The binder in this study covers a mixed surface on a bacterial DUF4440 domain-containing protein. A helix and neighbouring strands supply hydrophobic side chains, while a proline-rich loop and a glycine-rich turn offer backbone groups for hydrogen bonding.

The target sequence is: MSLKDISAVNRQFEQAVRDADMDLLASLYTSDAIALPPDGPVVRGRSGIKQMWTAITQQAGLTDVRLHTLDYEQSSRTGCEVGEATLTLSGGTAVVKYVVAWKRSKGVWRLHRDIWNTKGA

The starting binder, a nanobody of 124 residues, is: QVQLVESGGGLVQAGGSLRLSCAASRRNIFQYPMAWFRQAPGKEREFVAKIIQYINYKTYGDSVKGRFTISRDNAEYLVYLQMDSLKPEDTAVYYCAAFKGKLEDSSGNPDAYWGQGTQVTVSS

Backbone model:
């Protein structure tokens, strides 16, 4: 069990953003996933997560994201990733720091809990 | 139906400060991306500041960058515009907006909620 499992999913995440493929992006999360944006409400399920990423894409002009894993620990069925994301937006670049709880089900790793806030200076 | 209400405008001397507030009438409107615009007499509506809540992203118009700060108070359902180092050129009606769809820097977005505005007058 290795970082390679979630790294493949993170590359799919990045590609889905570049392609504006919000269905693919939402499918990378578990069906009961929760996202915790810094100033938004709790976002639940693939439908809510799809709506959230669609709004970010449309409202901030998101065209690219690069995910950089800073730390990762994994068991057979769960993982905890600490990372940074660099977002390319129409108004410039933003960097957030994140924690993702990963879950493996039926051989597939998906984002299960996703929290981030602004990295700051 | 009034869905956004601006307050805190008034008369201030150049170099002074004001804090504008925007109250959303409903919690769900407050959760949209929020922006401030302004319109001086005889001019087109000008973008001032916006905040994108999911990624806490803030941007400012060039004429106000470094002097104005947008922020949120989630407990009171308020968005603020702190205006420092005010200039006579900042004199305008300031409007709060919430954007259901694509956020644009112009007043032509059909998916936006707009307040009725608050007057800011900066004397020399």
């Amino acid at each position: 069990m290795s970082l390679k499992d979630i790294s493949a999913v993170n590359r799919q995440f990045e590609q889905a953003v570049r392609d504006a493929d919000m269905d693919l992006l939402a499918s990378l999360y578990t069906s009961d996933a929760i996202a915790l944006p810094p100033d938004g409400p709790v976002v639940r399920g693939r439908s809510g997560i799809k709506q959230m990423w669609t709004a970010i894409t449309q409202q901030a002009g998101l065209t690219d994201v690069r995910l950089h894993t800073l730390d990762y620990e994994q068991s057979s069925r769960t993982g905890c990733e600490v990372g940074e994301a660099t977002l390319t937006l129409s108004g410039g670049t933003a960097v957030v720091k994140y924690v993702v709880a990963w879950k493996r089900s039926k051989g597939v790793w998906r984002l299960h809990r996703d929290i981030w806030n602004t990295k700051g200076a | 139906q009034v869905q956004l209400v601006e307050s805190g405008g008034g008369l201030v001397q150049a170099g002074g400060s004001l804090r504008l507030s925007c109250a959303a009438s409903r919690r769900n409107i407050f959760q949209y991306p929020m922006a401030w615009f302004r319109q001086a007499p005889g001019k087109e509506r000008e973008f001032v500041a916006k905040i994108i809540q999911y990624i806490n992203y803030k941007t400012y118009g060039d004429s106000v960058k470094g002097r104005f700060t947008i922020s949120r108070d989630n407990a009171e359902y308020l968005v603020y515009l702190q205006m420092d180092s005010l200039k006579p050129e900042d004199t305008a009606v300031y409007y709060c907006a919430a954007f259901k769809g694509k956020l644009e820097d112009s007043s032509g977005n059909p998916d936006a909620y707009w307040g009725q505005g608050t007057q800011v007058t900066v004397s020399s």

Residues are numbered sequentially along each chain, not by an antibody convention. At the outset, the binder's CDR2 loop makes most of the contact, with Tyr54, Ile55 and Tyr57 spanning the target from Pro37 across Ile56 to Leu89. Each trial edits the best design so far, called the working design. Nothing is measured in a laboratory: both the structures and the effects of the edits are computed.

## Trial 1: K102R

Lys102, in the binder's CDR3, only grazes Gln58 on the target helix. In terms of binding, K102R presumably leaves the binder on par with the working design. Arginine hydrogen-bonds to the backbone of that glutamine, and binder Gln53 to the backbone of target Asp39, but neither bond brings an evident benefit. The edit is not kept.

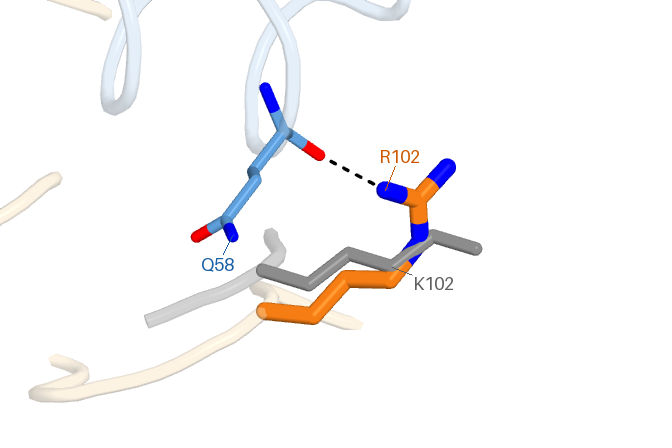
The K102R edit, with the old side chain in gray, the new one in orange and target Gln58 in blue. Each close-up shows one of several predicted models, with close polar atoms joined by dashes; a bond that most other predictions lack is treated as absent in the text.

## Trial 2: Q53K, Y54K, I55W

Binder Gln53 rests on target Asp39. Binder Tyr54 lies against the target's Pro37, Met52 and Ile56 and makes a backbone hydrogen bond to its Trp116, while binder Ile55 meets target Ile56, Leu87 and Leu89. The edited complex is likely looser than that of the working design. No reliable pose emerges, though a charge and a bulky indole may suit this nonpolar patch poorly.

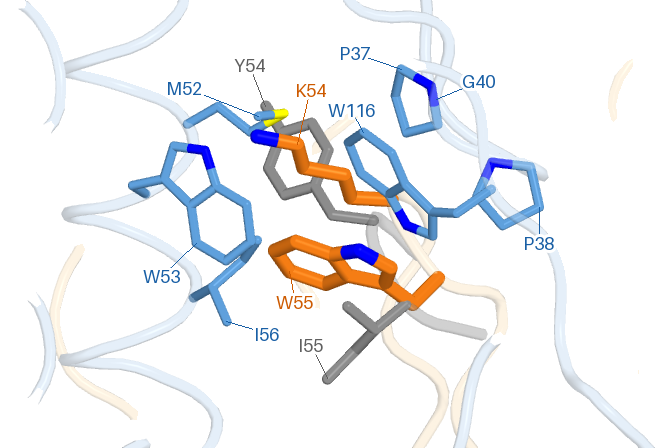
I55W and Y54K laid onto the earlier pose, with target Pro37, Met52, Ile56 and Trp116.

## Trial 3: Q31D, G101Q, L103N

In the binder, Gln31 has no stable contact, Gly101 brushes target Gln59, and Leu103 brushes target Gln58 and Gln59. The variant is predicted to associate about as readily as the working design, which stays unchanged. The new side chains also make little or no contact, which probably explains the tolerance.

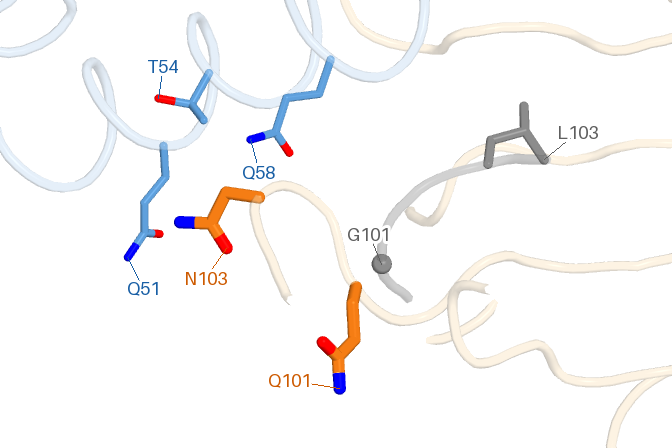
L103N and G101Q, with the old binder laid onto the new pose beside target Gln51, Thr54 and Gln58.

## Trial 4: P33A

Pro33, in the binder's CDR1, sits against target Gln59. The P33A form is predicted to perform far better than the working design, and replaces it. Alanine touches the same glutamine, so the contacts do not explain the gain. Removing the proline ring frees a backbone NH and may let the loop settle more comfortably.

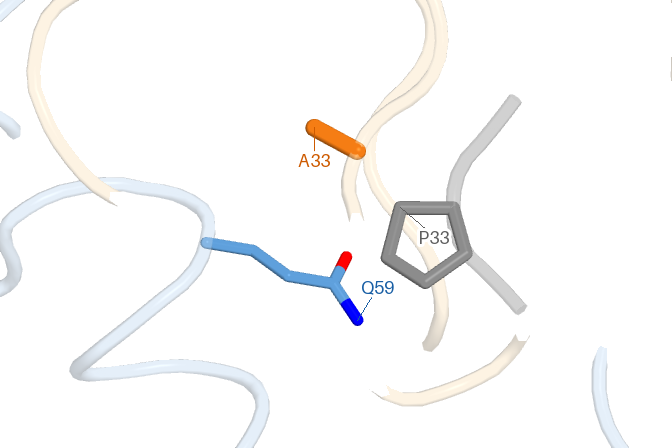
P33A beside target Gln59.

## Trial 5: Y54F

Binder Tyr54 now touches target Ala55 as well as Pro37, Met52 and Ile56. Removing its hydroxyl presumably makes the binder inferior to the working design. Phenylalanine retains all these partners and the backbone bond to target Trp116, leaving the loss unexplained.

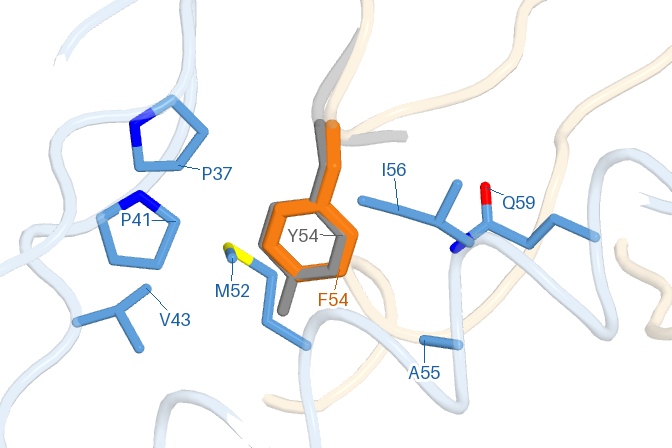
Y54F among target Pro37, Met52, Ala55 and Ile56.

## Trial 6: I52V, T59Q, K102R

Binder Ile52 leans on target Gln59 and Ala60, whereas binder Thr59 and Lys102 have no lasting contact in this design. The edited complex is likely tighter, and all three edits enter the working design. Val52 keeps the same partners, the binder's new Gln59 reaches target Gly91, and Arg102 lies against target Gln58. The wider footprint may help, but no single edit can be credited.

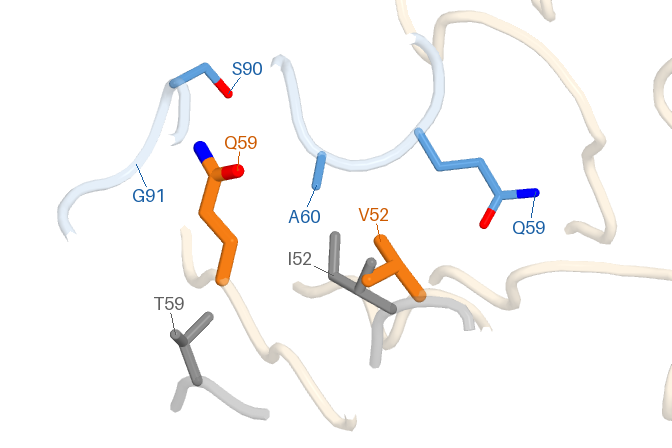
I52V and T59Q with target Gln59, Ala60, Ser90 and Gly91.

## Trial 7: F30Y, N56S, S107G

In the binder, Phe30 touches target Pro41, Asn56 skims target Pro38, Asp39 and Thr118, and Ser107 has no regular partner. The variant is expected to associate about as readily as the working design and is not adopted. Ser56 hydrogen-bonds to target Asp39 while Tyr30 loses steady contact, so gain and loss may cancel.

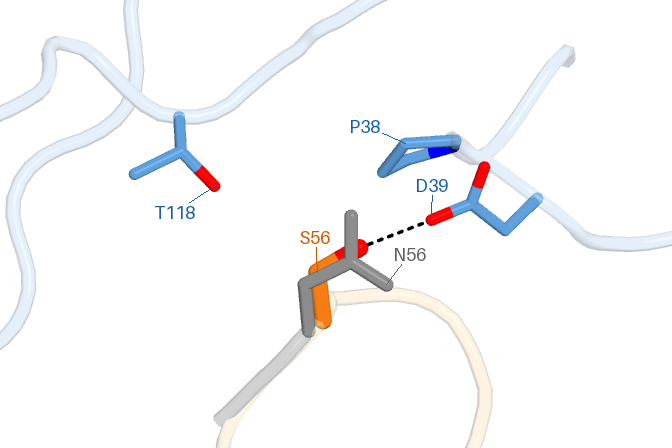
N56S with target Pro38, Asp39 and Thr118.

## Trial 8: Y54E, Y57H, F99S

Three binder aromatics change. Tyr54 occupies the nonpolar patch, Tyr57 lies on target Leu89 and Gly91 and bonds to the backbone of Gly91 and Gly92, and Phe99 covers target Gln59. This form is predicted to perform far worse than the working design.

Glu54 loses target Met52 and Ala55, His57 loses the bonds to the turn, and Ser99 hardly reaches its partner. Backbone hydrogen bonds shift elsewhere, apparently without making up for the lost packing.

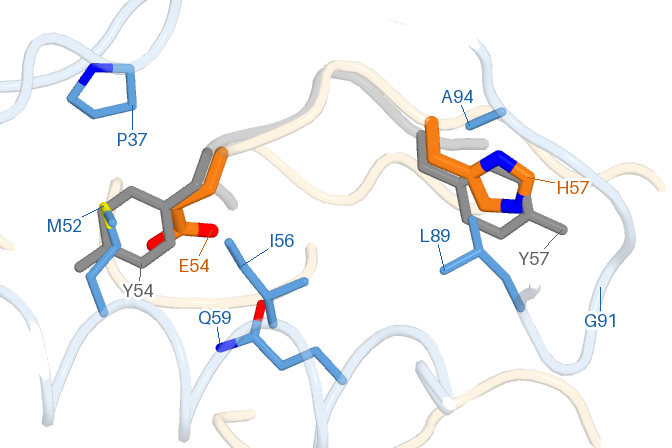
Y54E and Y57H with target Pro37, Met52, Ile56, Leu89 and Gly91.

## Trial 9: Y54P, K58T, R102L

Binder Tyr54 bridges target Pro37 and the helix, binder Lys58 has no steady partner, and binder Arg102 rests on target Gln58. These edits presumably make the binder far inferior to the working design. Pro54 stays on the patch but loses target Ala55, and Leu102 keeps its predecessor's contact. Binder Gln59 and Phe99 both lose their packing, which suggests a shift in how the loops sit.

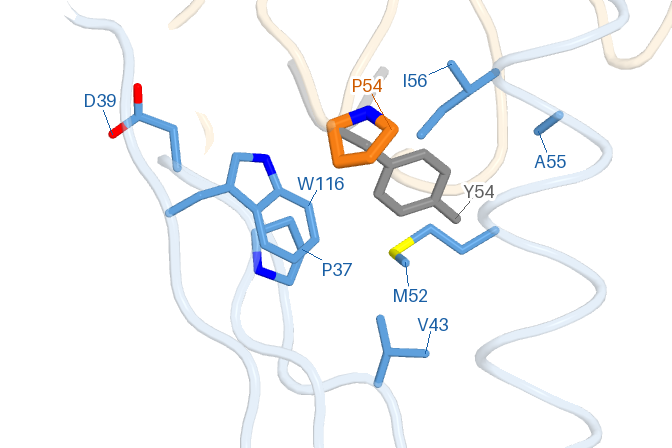
Y54P with target Pro37, Met52, Ala55, Ile56 and Trp116.

## Trial 10: Y54S, N56L, R102K

Binder Tyr54 on the patch changes again, along with Asn56, which skims the proline-rich loop, and Arg102, which touches target Gln58. The resulting complex is likely little different from that of the working design, which is retained.

Ser54 keeps only target Ile56 and the backbone bond to Trp116. However, binder Leu56 settles against target Pro38, Asn117 and Thr118, and new backbone bonds form with target Gln59 and Asp39. These additions may offset the missing ring.

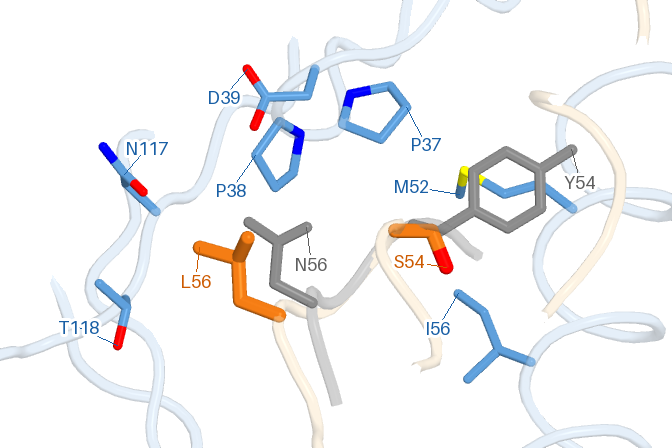
Y54S and N56L with target Pro37, Pro38, Ile56, Asn117 and Thr118.

## Trial 11: A33G, I55M, G101S

In the binder, Ala33 touches target Gln59, Ile55 meets target Ile56 and Leu89, and Gly101 grazes target Gln58 and Gln59. The variant is predicted to associate less readily than the working design. Gly33 trades packing for a backbone bond, and Met55 exchanges target Leu89 for Leu87. The bond to target Trp116 and the packing on target Gln58 also disappear, perhaps because the more flexible residues seat the loops less precisely.

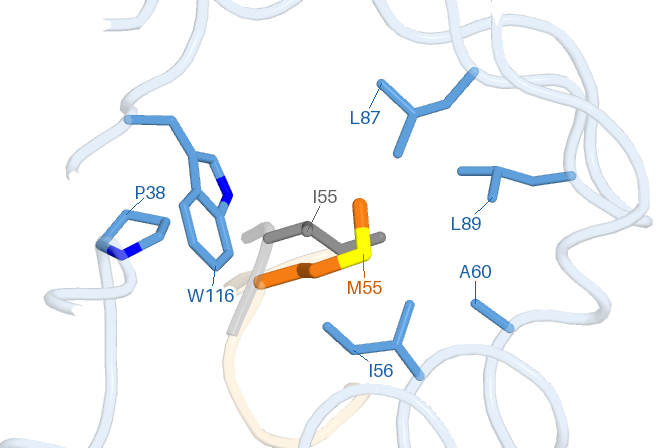
I55M with target Ile56, Leu87, Leu89 and Trp116.

## Trial 12: V52P, Y54N, I55T

Binder Val52 contacts target Gln59 and Ala60, while binder Tyr54 and Ile55 cover the patch around target Ile56. The edited form is expected to perform far worse than the working design. It cannot be placed with confidence, so any explanation is tentative: smaller polar groups may cover the patch poorly, and proline may distort CDR2.

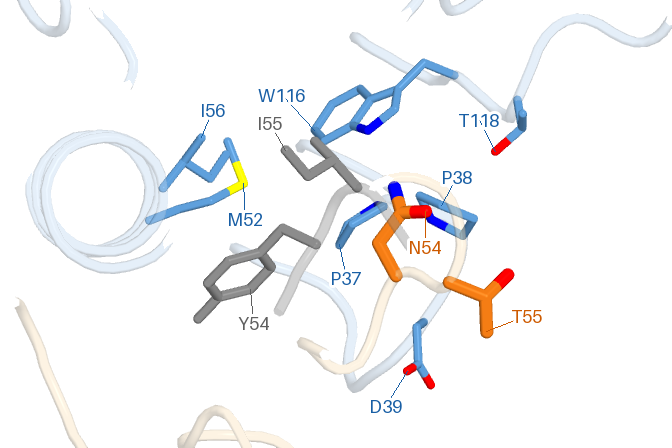
Y54N and I55T laid onto the earlier pose, with target Pro37, Met52, Ile56 and Trp116.

## Trial 13: Y54H, I55R, R102L

Binder Tyr54 and Ile55 share target Ile56, and binder Arg102 lies on target Gln58. For binding, these replacements presumably leave the variant far inferior to the working design. Its pose is again uncertain. The cost of burying an arginine among aliphatic side chains is one plausible cause.

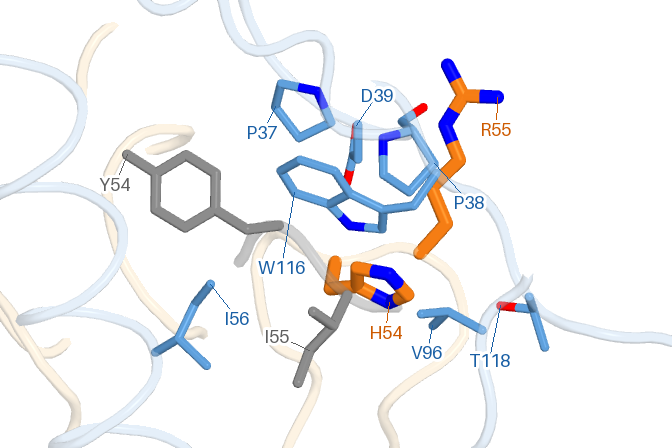
Y54H and I55R laid onto the earlier pose, with target Pro37, Ile56, Val96 and Trp116.

## Trial 14: F30Y, Q53N, Y54F

In the working design, Phe30 touches target Pro41, Gln53 packs against and hydrogen-bonds to target Gln59, and Tyr54 fills the patch. The edited complex is likely tighter, and this variant becomes the working design.

Tyr30 spreads over target Pro37, Asp39, Gly40 and Pro41 and bonds to the backbone of Pro38. Asn53 only brushes target Pro38, and Phe54 keeps the tyrosine's contacts. Binder Gln31 gains a backbone bond to target Gln59, and binder Asn56 closes on target Pro38. Since Y54F alone is unfavorable in trial 5 and Tyr30 finds no partner in trial 7, the benefit seems to depend on context.

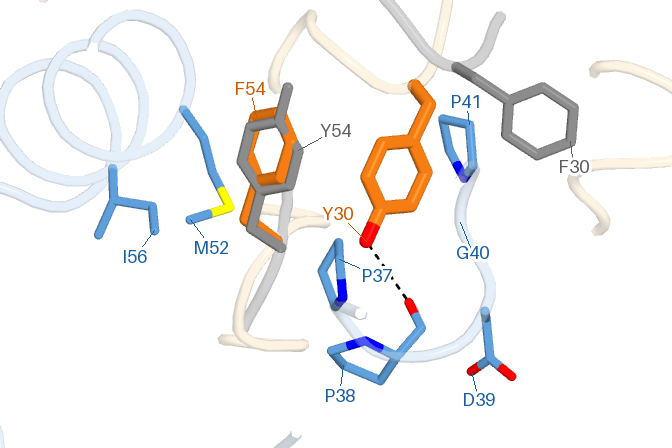
Y54F and F30Y with the target loop from Pro37 to Pro41 and target Met52 and Ile56.

## Trial 15: F99S

Phe99, in the binder's CDR3, lies against target Gln59. The F99S variant is predicted to associate less readily than the working design. Serine scarcely reaches the glutamine, and new contacts elsewhere with target Leu87 and Ser90 do not compensate. The broad face of the ring probably provides useful packing.

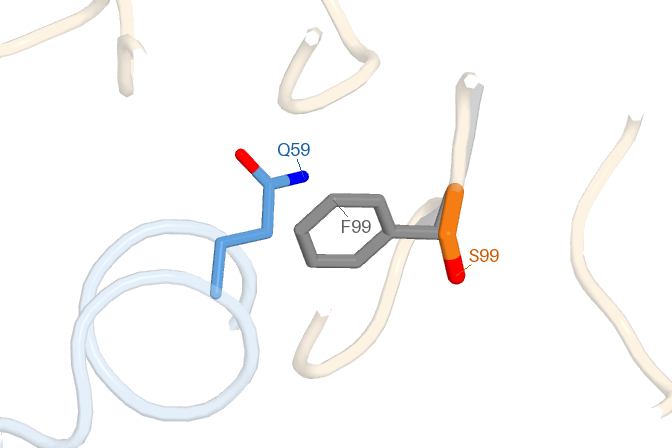
F99S beside target Gln59.

## Trial 16: Y30G, N56Q, K100Y

In the binder, Tyr30 covers the target's proline-rich loop, Asn56 touches target Pro38, and Lys100 makes a backbone bond to target Gln59. This form is computed to perform far worse than the working design.

Gln56 adds hydrogen bonds to target Thr118, and Tyr100 reaches target Ala55 as binder Phe54 leaves it. Gly30, however, has no stable contact. Uncovering the loop may outweigh the additions, although the edits are not tested separately.

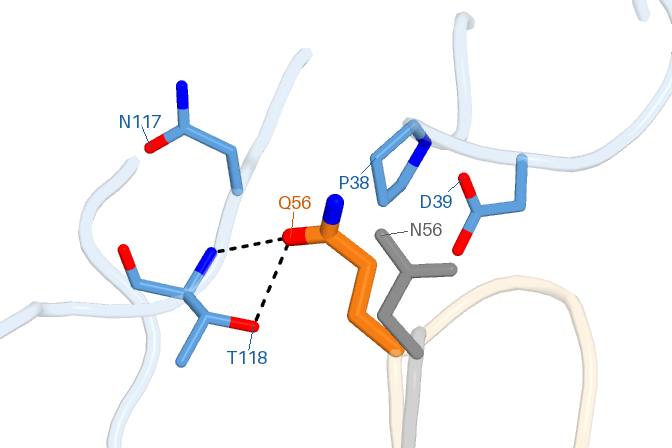
N56Q with target Pro38, Asp39, Asn117 and Thr118.

## Trial 17: F99N

Binder Phe99, resting on target Gln59, is now exchanged for an amide. F99N presumably makes the binder inferior to the working design. Like serine, asparagine only grazes the glutamine, supporting the inference that a small polar group cannot stand in for the ring.

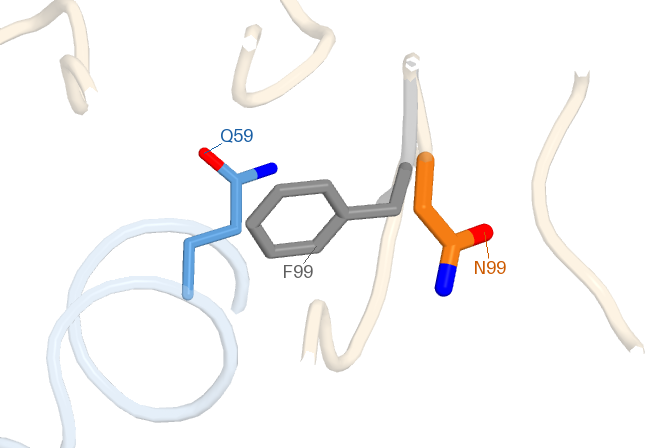
F99N beside target Gln59.

## Trial 18: Y30K, I55L, Y57F

In the binder, Tyr30 holds the target's proline-rich loop, Ile55 meets target Ile56 and Leu89, and Tyr57 bonds to the turn at target Gly91 and Gly92. The edited complex is likely far looser than that of the working design.

Lys30 finds no steady partner, and binder Gln31 loses its bond to target Gln59. Leu55 keeps the aliphatic contacts and adds target Leu87. Phe57 touches target Ala60 and Leu89 but has no hydroxyl for the turn. Releasing both target loops probably accounts for the loss.

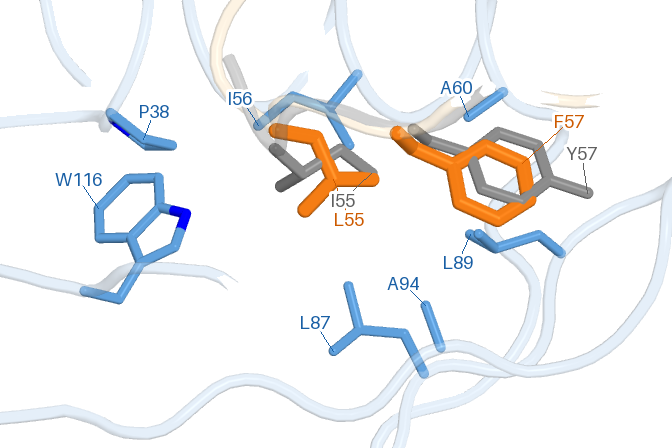
I55L and Y57F with target Ile56, Ala60, Leu87 and Leu89.

## What the target favors

The best design overall is that of trial 14, carrying F30Y, P33A, I52V, Q53N, Y54F, T59Q and K102R. It is predicted to bind far better than the starting nanobody, and its interface is modelled with confidence.

Its sequence is: QVQLVESGGGLVQAGGSLRLSCAASRRNIYQYAMAWFRQAPGKEREFVAKIVNFINYKQYGDSVKGRFTISRDNAEYLVYLQMDSLKPEDTAVYYCAAFKGRLEDSSGNPDAYWGQGTQVTVSS

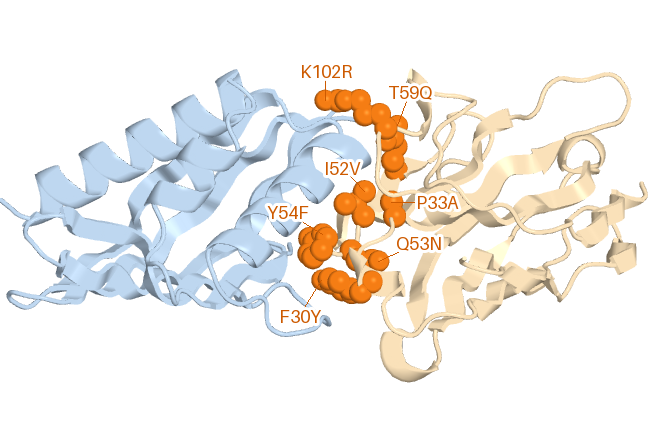
The whole final complex, with the target in pale blue, the binder in pale orange and the side chains that differ from the start as orange spheres.

The predictions favor a hydrophobic centre, with an aromatic ring at binder position 54 against target Pro37, Met52, Ala55 and Ile56, and a branched aliphatic residue at 55 against target Ile56 and Leu89. On either side they favor tyrosines, which combine packing with hydrogen bonds to the target backbone: binder Tyr30 on the proline-rich loop, at least in the company of Asn53 and Phe54, and binder Tyr57 on the glycine-rich turn.

Target Gln59 is the other focus. Around it, the predictions favor alanine over proline at binder position 33 and phenylalanine over small polar residues at 99, both supported by single edits. An aliphatic residue at 52 and backbone bonds from 31 and 100 complete this site, while the binder's peripheral positions 101 to 103 appear more tolerant.

The predictions argue against making binder positions 54 and 55 polar or charged together, and against removing the flanking tyrosines, though this evidence comes from combined edits. Losing the ring at 54 is tolerated only in a variant that also places leucine at 56. Extra hydrogen bonds at the rim are no dependable substitute for close packing.